Engineering an antibody Fv against PhoB

The target is the phosphate regulon transcriptional regulatory protein PhoB (SphR) from Actinomycetes.

Target sequence: MPAVRRLQLGSLTIDTGRLTVEIDDEEVHLTPTELRILMLLTEEPGNVYSREKMAYTVWGYQWAGDSRVVDVHIQRLRKKIGSTRIETVRGFGYRFAG

Starting Fv, numbered sequentially along each chain: VH: EVQLVESGAEVKKPGASVKVSCKASGYTFTTFFIHWVRQAPGQRLEWMGWIATKFDLSKYSQKFQDRVTITRDTSASTAYMELSSLRSEDTAIYYCARPRASVGTADPDSFDFALEYWGQGTLVTVSS VL: QSALTQPASVSGSPGQSITISCTGTSSDTGYFDSVSWFQQHPGKAPKLMLYDVSKRPSGVSSRFSGSKSGNTASLTISGLQAEDEADYYCSSFLLLLEAVFGGGTKLTVL

Predicted structure:
């Protein structure tokens, strides 16, 4: 992971030094889990991440429970940053679309 | 019983490489990350990186990213840390460590990442 | 790059309570608020004493307690015993699970 302090993706700004996210210069509060998901998906925009890989990478171990818990956090994240930025790729997982 | 057993002590010349192994037992190896942490004599613990063992995905400390490679062999339940271009400042004890399990929780947001299980440490001495 | 600041040493007498502090150098380093404490005796690997600020792993004495206020976490050891003499490290995690350690505190039991 590169040590990028500020990542600009259209109107979305992620400051990895301050751990802040902004949409059109207005700060959006994300939980740690939401921010981790966002950073994972934006490492290579367009890359598809399965629910299992996201859960494992975000939480630091393979949780034995239902990986659909990722969907809850994706839903919350979509409400905060816009529903079109994160795309569901049916049968495969999620990607950052813009 | 979770155990992490590391390879034996090494003596290296400056400019060489070292590869330390960490064999895990007592749990399913691919369930947890393995972290590598070193400690030079009289110095603080210093994080080097982790490997997501199921996916062979690694993250390295910025300080070490040019010289460290962390890998694993799932069939041997073993993680490896290789440090290249060794200097005298690399003389340290090298530990592998594994996070604790979040026992009894159904909510992954309540997970903790604390490094509960540690190898015995591998002394690497770099001397001219 | 975050650093955690601890006093170099602390001492106490058997039966007393002592507190070791761990201070973040920037508010950005405390975003995830999970602080661990490790005990390390000479020649041994670190032992996890507290995680998530104040929780104890199984088998760790209730004499070890933890708290956090703002950017400062504290480890308190009550009823000091000779065996508590060791180095103590605080640790936290950055955003992508990078561990950061304090410089360590040598506890002497007099």
């Amino acid at each position: 992971m590169p040590a990028v302090r500020r990542l600009q993706l259209g109107s979305l700004t992620i400051d990895t030094g301050r751990l802040t996210v902004e949409i059109d210069d207005e700060e959006v509060h994300l939980t740690p889990t939401e921010l981790r998901i966002l950073m994972l998906l934006t490492e290579e925009p367009g890359n598809v991440y399965s629910r299992e890989k996201m859960a494992y990478t975000v939480w630091g171990y393979q949780w034995a429970g239902d990986s659909r818990v990722v969907d809850v956090h994706i839903q919350r994240l979509r409400k905060k940053i816009g529903s079109t930025r994160i795309e569901t790729v049916r049968g495969f997982g999620y990607r950052f679309a813009g | 019983e979770v155990q992490l057993v590391e390879s034996g002590a090494e003596v290296k010349k400056p400019g060489a490489s070292v590869k330390v192994s960490c064999k895990a037992s007592g749990y399913t190896f691919t369930t947890f990350f393995i972290h590598w942490v070193r400690q030079a004599p009289g110095q603080r613990l210093e994080w080097m990186g982790w490997i997501a063992t199921k996916f062979d995905l690694s993250k390295y400390s910025q300080k070490f990213q040019d010289r460290v490679t962390i890998t694993r062999d799932t069939s041997a339940s073993t993680a490896y840390m290789e440090l290249s271009s060794l200097r005298s400042e690399d003389t340290a004890i090298y530990y592998c460590a594994r996070p604790r399990a979040s026992v009894g929780t159904a909510d992954p947001d309540s997970f903790d990442f604390a490094l509960e299980y540690w190898g015995q440490g591998t002394l690497v001495t770099v001397s001219s | 790059q975050s650093a955690l600041t601890q006093p170099a040493s602390v001492s106490g007498s058997p039966g007393q309570s002592i507190t070791i502090s761990c201070t973040g150098t920037s508010s950005d380093t405390g975003y995830f608020d999970s602080v661990s404490w490790f005990q390390q005796h000479p020649g041994k690997a670190p032992k996890l004493m507290l995680y998530d600020v104040s929780k104890r792993p199984s088998g760790v004495s209730s004499r070890f307690s933890g708290s956090k206020s703002g950017n400062t976490a504290s480890l308190t050891i009550s009823g000091l015993q000779a065996e508590d003499e060791a180095d103590y490290y605080c640790s936290s995690f950055l955003l992508l699970l990078e561990a950061v350690f304090g410089g360590g505190t040598k506890l002497t039991v007099l």

Every structure and binding outcome described here is predicted by computation rather than measured.

The first variant combines heavy-chain S102F and F111V in CDR-H3. S102 grazes target Y61, while F111 rests against target W59, Y61 and W63. In this variant, the binder's predicted hold on the target is about unchanged. F102 picks up W63 as V111 lets it go, so the effects may cancel. The starting design remains the current lead.

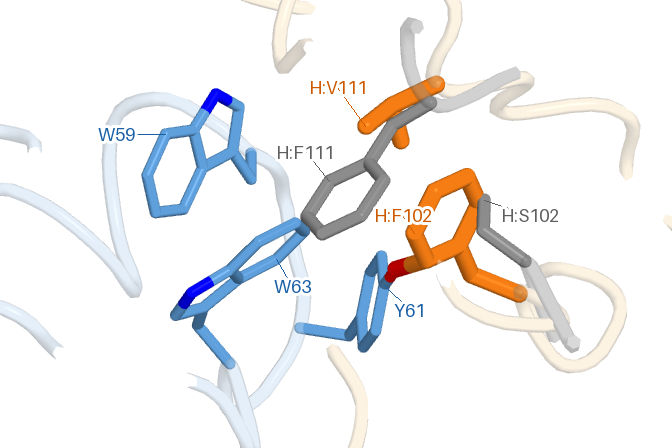
Heavy-chain S102F and F111V, with old side chains gray, new ones orange, and target W59, Y61 and W63 blue. Here and below, any dashes link polar atoms that lie close in one sampled model; the text goes by what most predictions agree on, which may be fewer bonds.

Next come heavy-chain F113M and light-chain F32R. F113, in CDR-H3, lies against target W59 and G60, while F32, in CDR-L1, has no stable contact. The prediction suggests no real difference in affinity, and neither mutation is kept. The pose shifts, M113 only brushes G60 and R32 finds no partner, so the ring at 113 seems dispensable.

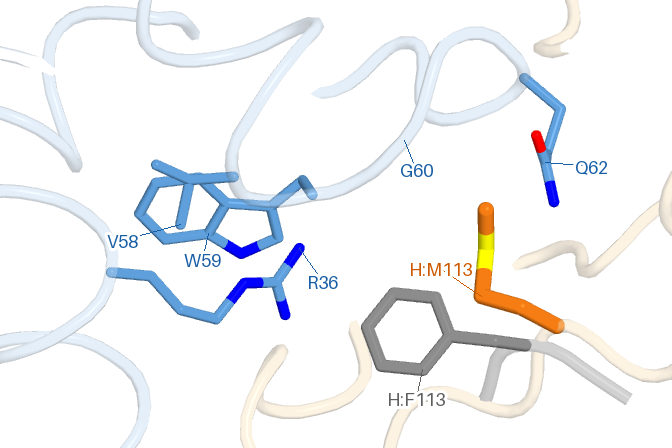
Heavy-chain F113M beside target W59 and G60.

Heavy-chain K54Y and F55I alter CDR-H2. K54 forms a salt bridge with target E52 and contacts Y56 and Q62, while F55 leans on target K53 and Y56. For this variant, predicted binding deteriorates sharply, and the pair is dropped. No reliable pose emerges, though losing both a charge pair and an aromatic contact is a plausible cause.

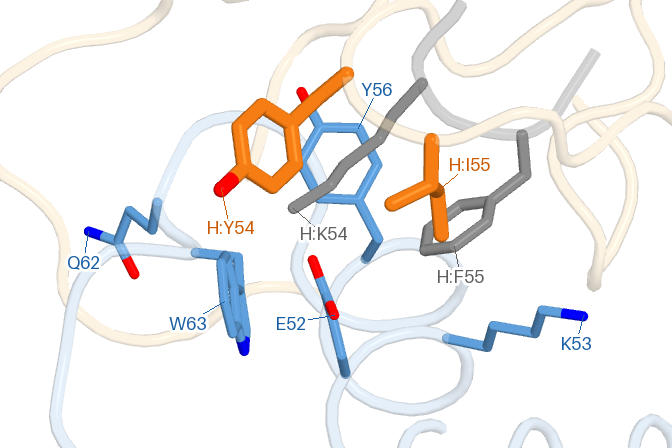
Heavy-chain K54Y and F55I with target E52, K53 and Y56.

Heavy-chain F32Y and F55L revisit position 55 along with CDR-H1, where F32 touches target Y61 and hydrogen-bonds through its backbone to Y56. On this prediction, the pair would make binding weaker, so the current lead stands. The pose is too uncertain to assign contacts. Leucine may cover target Y56 less well than a flat ring, but the added hydroxyl at 32 could also be responsible.

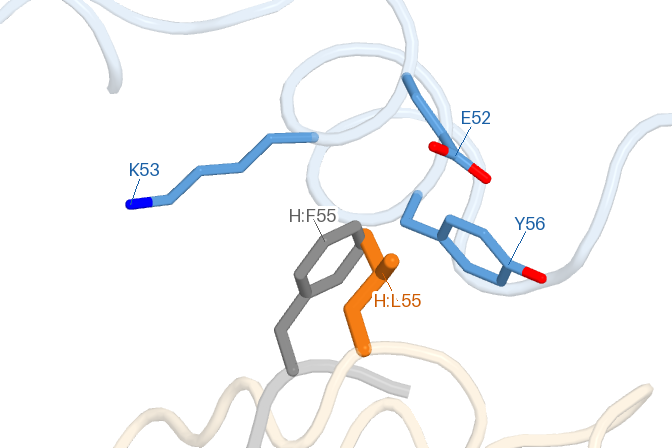
Heavy-chain F55L with target E52, K53 and Y56.

Heavy-chain V103A is paired with light-chain L97Q. V103, in CDR-H3, has no lasting contact, and L97, in CDR-L3, skims target R36 and T57 through G60. In this variant, the modelled hold is stronger, and it becomes the current lead. Q97 hydrogen-bonds to the backbone of target T57, suggesting that an amide satisfies a polar group that leucine cannot. A103 stays unengaged, but the pose shifts and heavy-chain D109 gains contacts with target P32 and T33, so the credit cannot be divided.

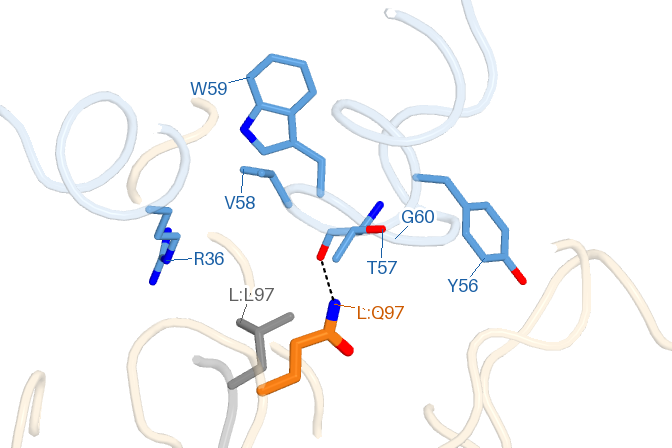
Light-chain L97Q near target R36, T57 and W59.

Heavy-chain G104F and light-chain S27G change a CDR-H3 glycine without a steady partner and a CDR-L1 serine that grazes target G17. The expected result is no real change in affinity, and neither is retained. F104 meets target W63, and G27 makes a backbone hydrogen bond with G17. Loss of the hydrogen bond from heavy-chain T53 to target Y56 may offset these additions.

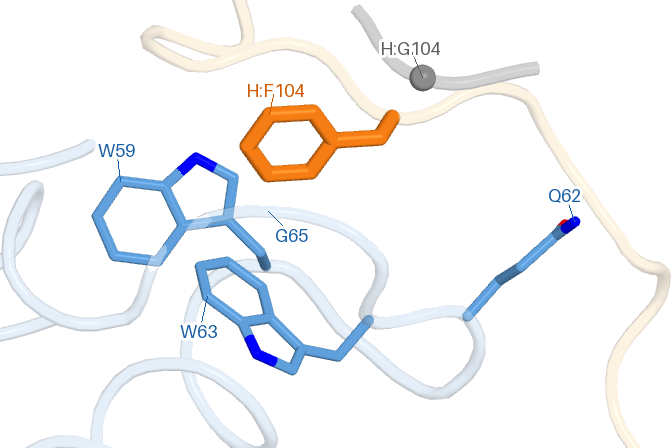
Heavy-chain G104F near target W59, Q62 and W63.

Heavy-chain T31N and L57F come next. T31, in CDR-H1, sits against target Y61, and L57, in CDR-H2, just reaches target T57. For this variant, computed binding improves, and both mutations enter the current lead. N31 keeps the Y61 contact, F57 settles against target L40, Y49 and K53, and heavy-chain D109 gains a salt bridge to target R36. The larger ring plausibly covers nonpolar surface beyond leucine's reach, although its effect is not isolated.

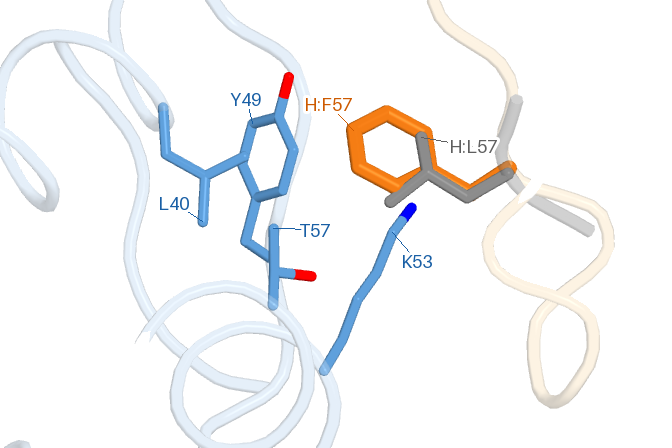
Heavy-chain L57F with target L40, Y49, K53 and T57.

Heavy-chain A52I accompanies light-chain F32L. A52, in CDR-H2, lies against target Y56, while light-chain F32 remains unengaged. On this prediction, the mutations would weaken binding, and they are discarded. L32 makes no stable contact. I52 adds target T57 and Y61, but the backbones of heavy-chain T30 and F32 lose their hydrogen bonds to Y56. The branched side chain probably crowds that tyrosine.

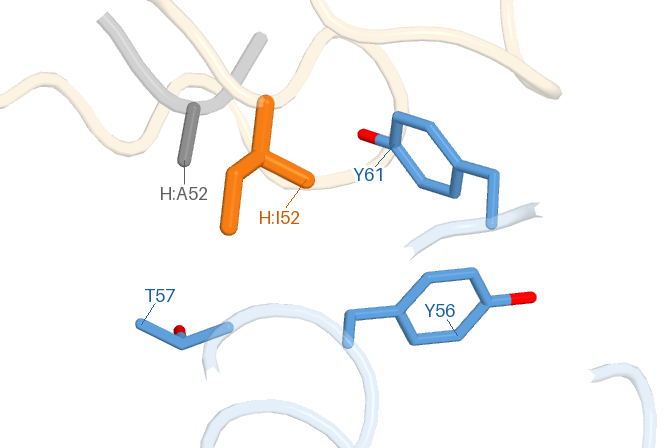
Heavy-chain A52I with target Y56, T57 and Y61.

Heavy-chain T105P and P108L relocate a proline within CDR-H3. T105 brushes target W63, and P108 rests on target W59. The predicted hold is essentially unchanged, so the current lead stays. P105 lies against both tryptophans, while L108 only skims target T33, W59 and H73, and heavy-chain D109 loses its salt bridge. The loop appears to trade some contacts for others.

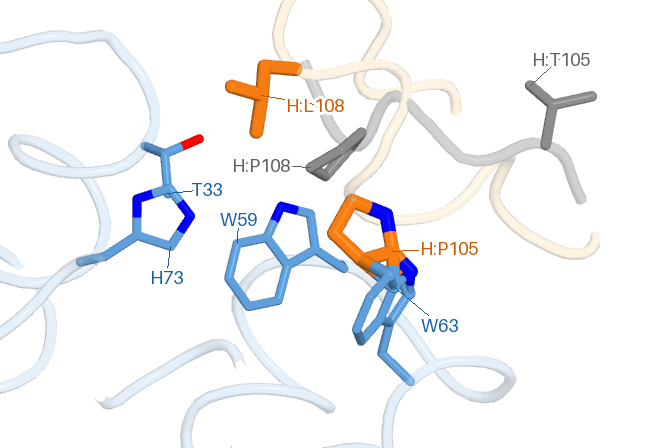
Heavy-chain T105P and P108L with target T33, W59, W63 and H73.

Heavy-chain A52I and T105P are then combined, replacing the alanine against target Y56 and the threonine near target W63. The prediction points to a loss in affinity, and the variant is set aside. P105 again meets target W59 and W63, and I52 adds T57, but the pose shifts and heavy-chain F32 again loses its bond to Y56. Two setbacks sharing A52I suggest that position 52 needs a small residue.

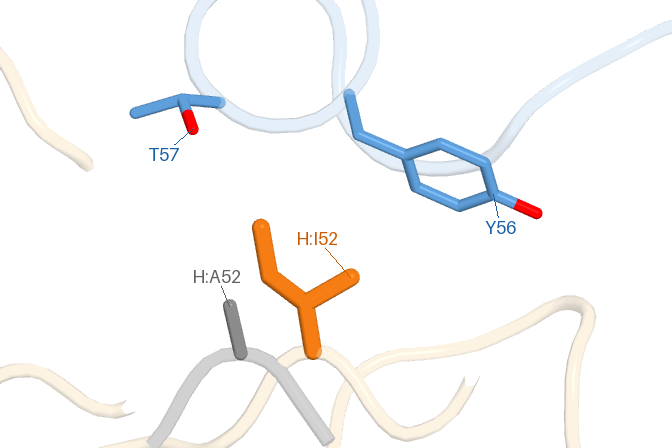
Heavy-chain A52I beside target Y56 and T57.

Heavy-chain F55Y and F57P change two CDR-H2 rings. F55 contacts target E52, K53 and Y56, and F57 covers target L40, Y49 and K53. For this variant, binding is predicted to deteriorate greatly, and neither mutation is kept. No dependable pose is found. Proline removes a ring and restricts the backbone, making it the likelier culprit, though the hydroxyl at 55 may contribute.

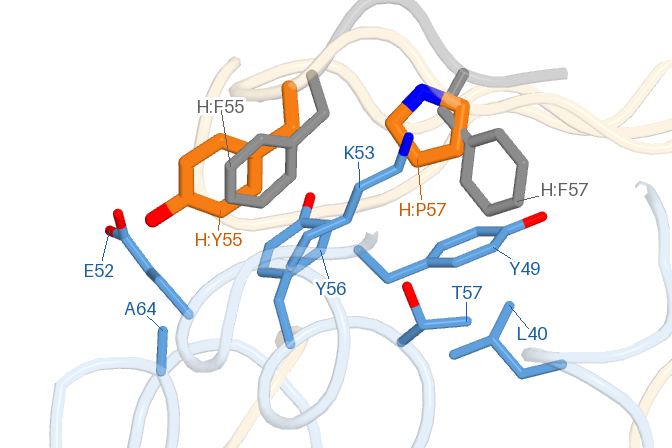
Heavy-chain F55Y and F57P laid onto the current lead's pose, with target L40, Y49, K53 and Y56.

Light-chain Y31H and L96I follow. Y31, in CDR-L1, lightly touches target L19, and L96, in CDR-L3, sits on target M39 and L40. On this prediction, the pair would make binding much weaker, and it is rejected. H31 now rests on L19 and I96 keeps both partners, so the contacts do not explain the loss.

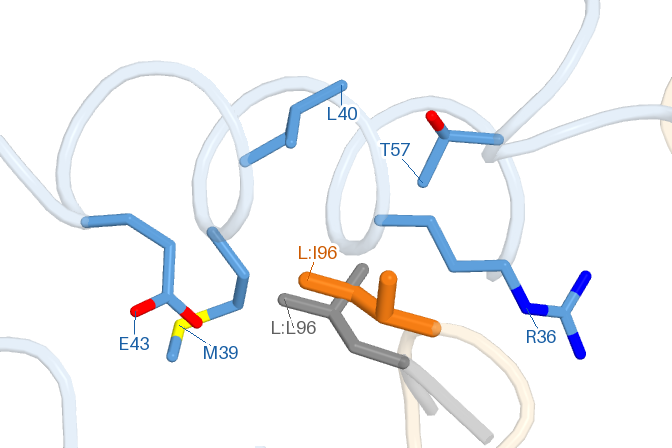
Light-chain L96I near target M39 and L40.

Heavy-chain N31H and W50F replace the asparagine against target Y61 and a CDR-H2 tryptophan that grazes target T57. In this variant, the computed hold is far weaker, and the current lead stands. H31 keeps Y61, while F50 has no stable contact. Elsewhere, heavy-chain P108 leaves target W59 and heavy-chain D109 loses its bridge to target R36. The bulky W50 may support the binding loops, but N31H cannot be excluded as a cause.

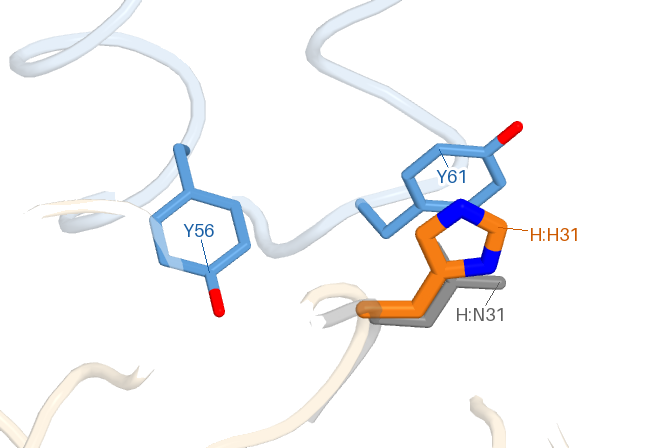
Heavy-chain N31H with target Y56 and Y61.

Heavy-chain F55P and D109E affect separate patches. F55 lies on target E52, K53 and Y56, while D109, in CDR-H3, bonds to target T33 and R36. The expected result is a large loss in affinity, and both are dropped. P55 retains K53 and Y56, E109 scarcely reaches T33, and in the shifted pose heavy-chain T30 and F32 lose their bonds to Y56. Proline may distort CDR-H2, and glutamate's extra methylene may misplace the carboxylate.

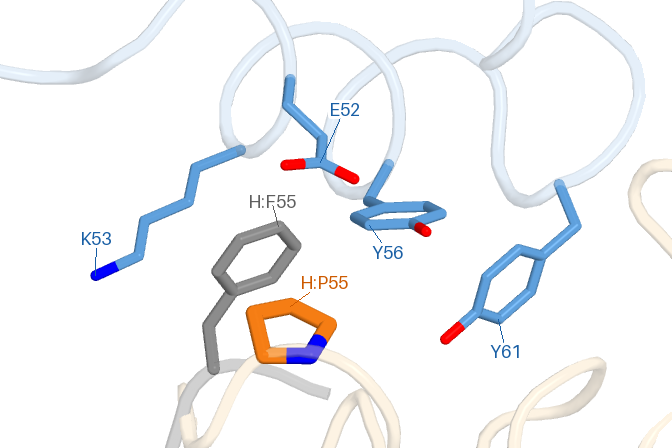
Heavy-chain F55P with target E52, K53 and Y56.

Heavy-chain P108L and F111L return to CDR-H3, where P108 contacts target W59 and F111 contacts target W59, Q62 and W63. For this variant, predicted binding improves, and it becomes the current lead. L108 lies against both tryptophans and hydrogen-bonds through its backbone to target T33, while L111 keeps only W59. Heavy-chain D109 exchanges its salt bridge for a bond to the T33 backbone. Because P108L brings no gain alongside T105P, its value may depend on its neighbors, with the smaller residue at 111 perhaps making room.

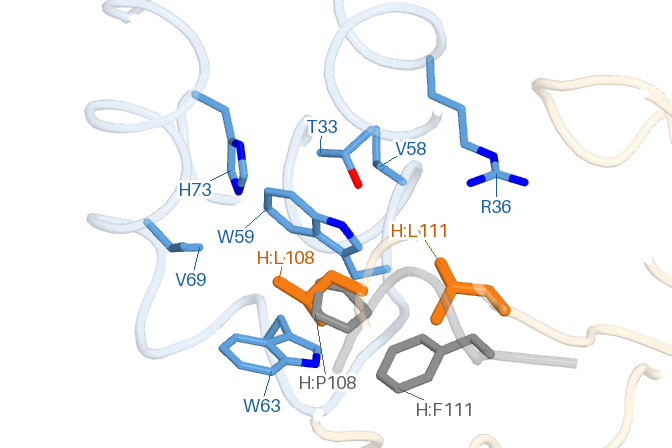
Heavy-chain P108L and F111L with target T33, W59 and W63.

This variant is the best overall, with a confidently modelled interface and far better predicted binding than the start. It carries heavy-chain T31N, L57F, V103A, P108L and F111L, and light-chain L97Q.

Final sequence: VH: EVQLVESGAEVKKPGASVKVSCKASGYTFTNFFIHWVRQAPGQRLEWMGWIATKFDFSKYSQKFQDRVTITRDTSASTAYMELSSLRSEDTAIYYCARPRASAGTADLDSLDFALEYWGQGTLVTVSS VL: QSALTQPASVSGSPGQSITISCTGTSSDTGYFDSVSWFQQHPGKAPKLMLYDVSKRPSGVSSRFSGSKSGNTASLTISGLQAEDEADYYCSSFLLLQEAVFGGGTKLTVL

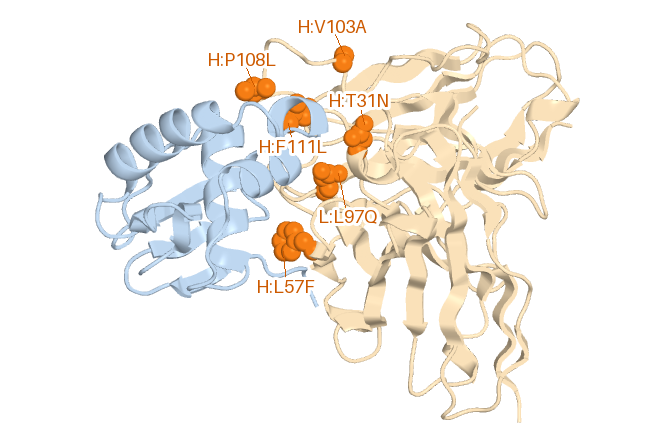
The final complex, with the target pale blue, the binder pale orange and the mutated side chains as orange spheres.

The predictions favor a binder that closely surrounds target Y56, using hydrogen bonds from heavy-chain T53 and the T30 backbone, rings at heavy-chain 33 and 55, and a small residue at 52. Heavy-chain lysines 54 and 59 pair with target E52 and E43, and an aromatic at heavy-chain 57 reaches target L40 and Y49. In CDR-H3, leucines at 108 and 111 suit the target's W59 and W63 patch, with aspartate at 109 bonding to target T33. Light-chain leucines 95 and 96 cover target L19, L35, M39 and L40, and an amide at light-chain 97 meets the target's T57 backbone.

Because the mutations come in pairs, individual assignments remain inferences. The predictions argue against bulk at heavy-chain 52, proline in CDR-H2 and replacement of heavy-chain F55. They also call for caution with conservative changes such as heavy-chain W50F and D109E or light-chain L96I, and with added contacts that disturb the arrangement around target Y56.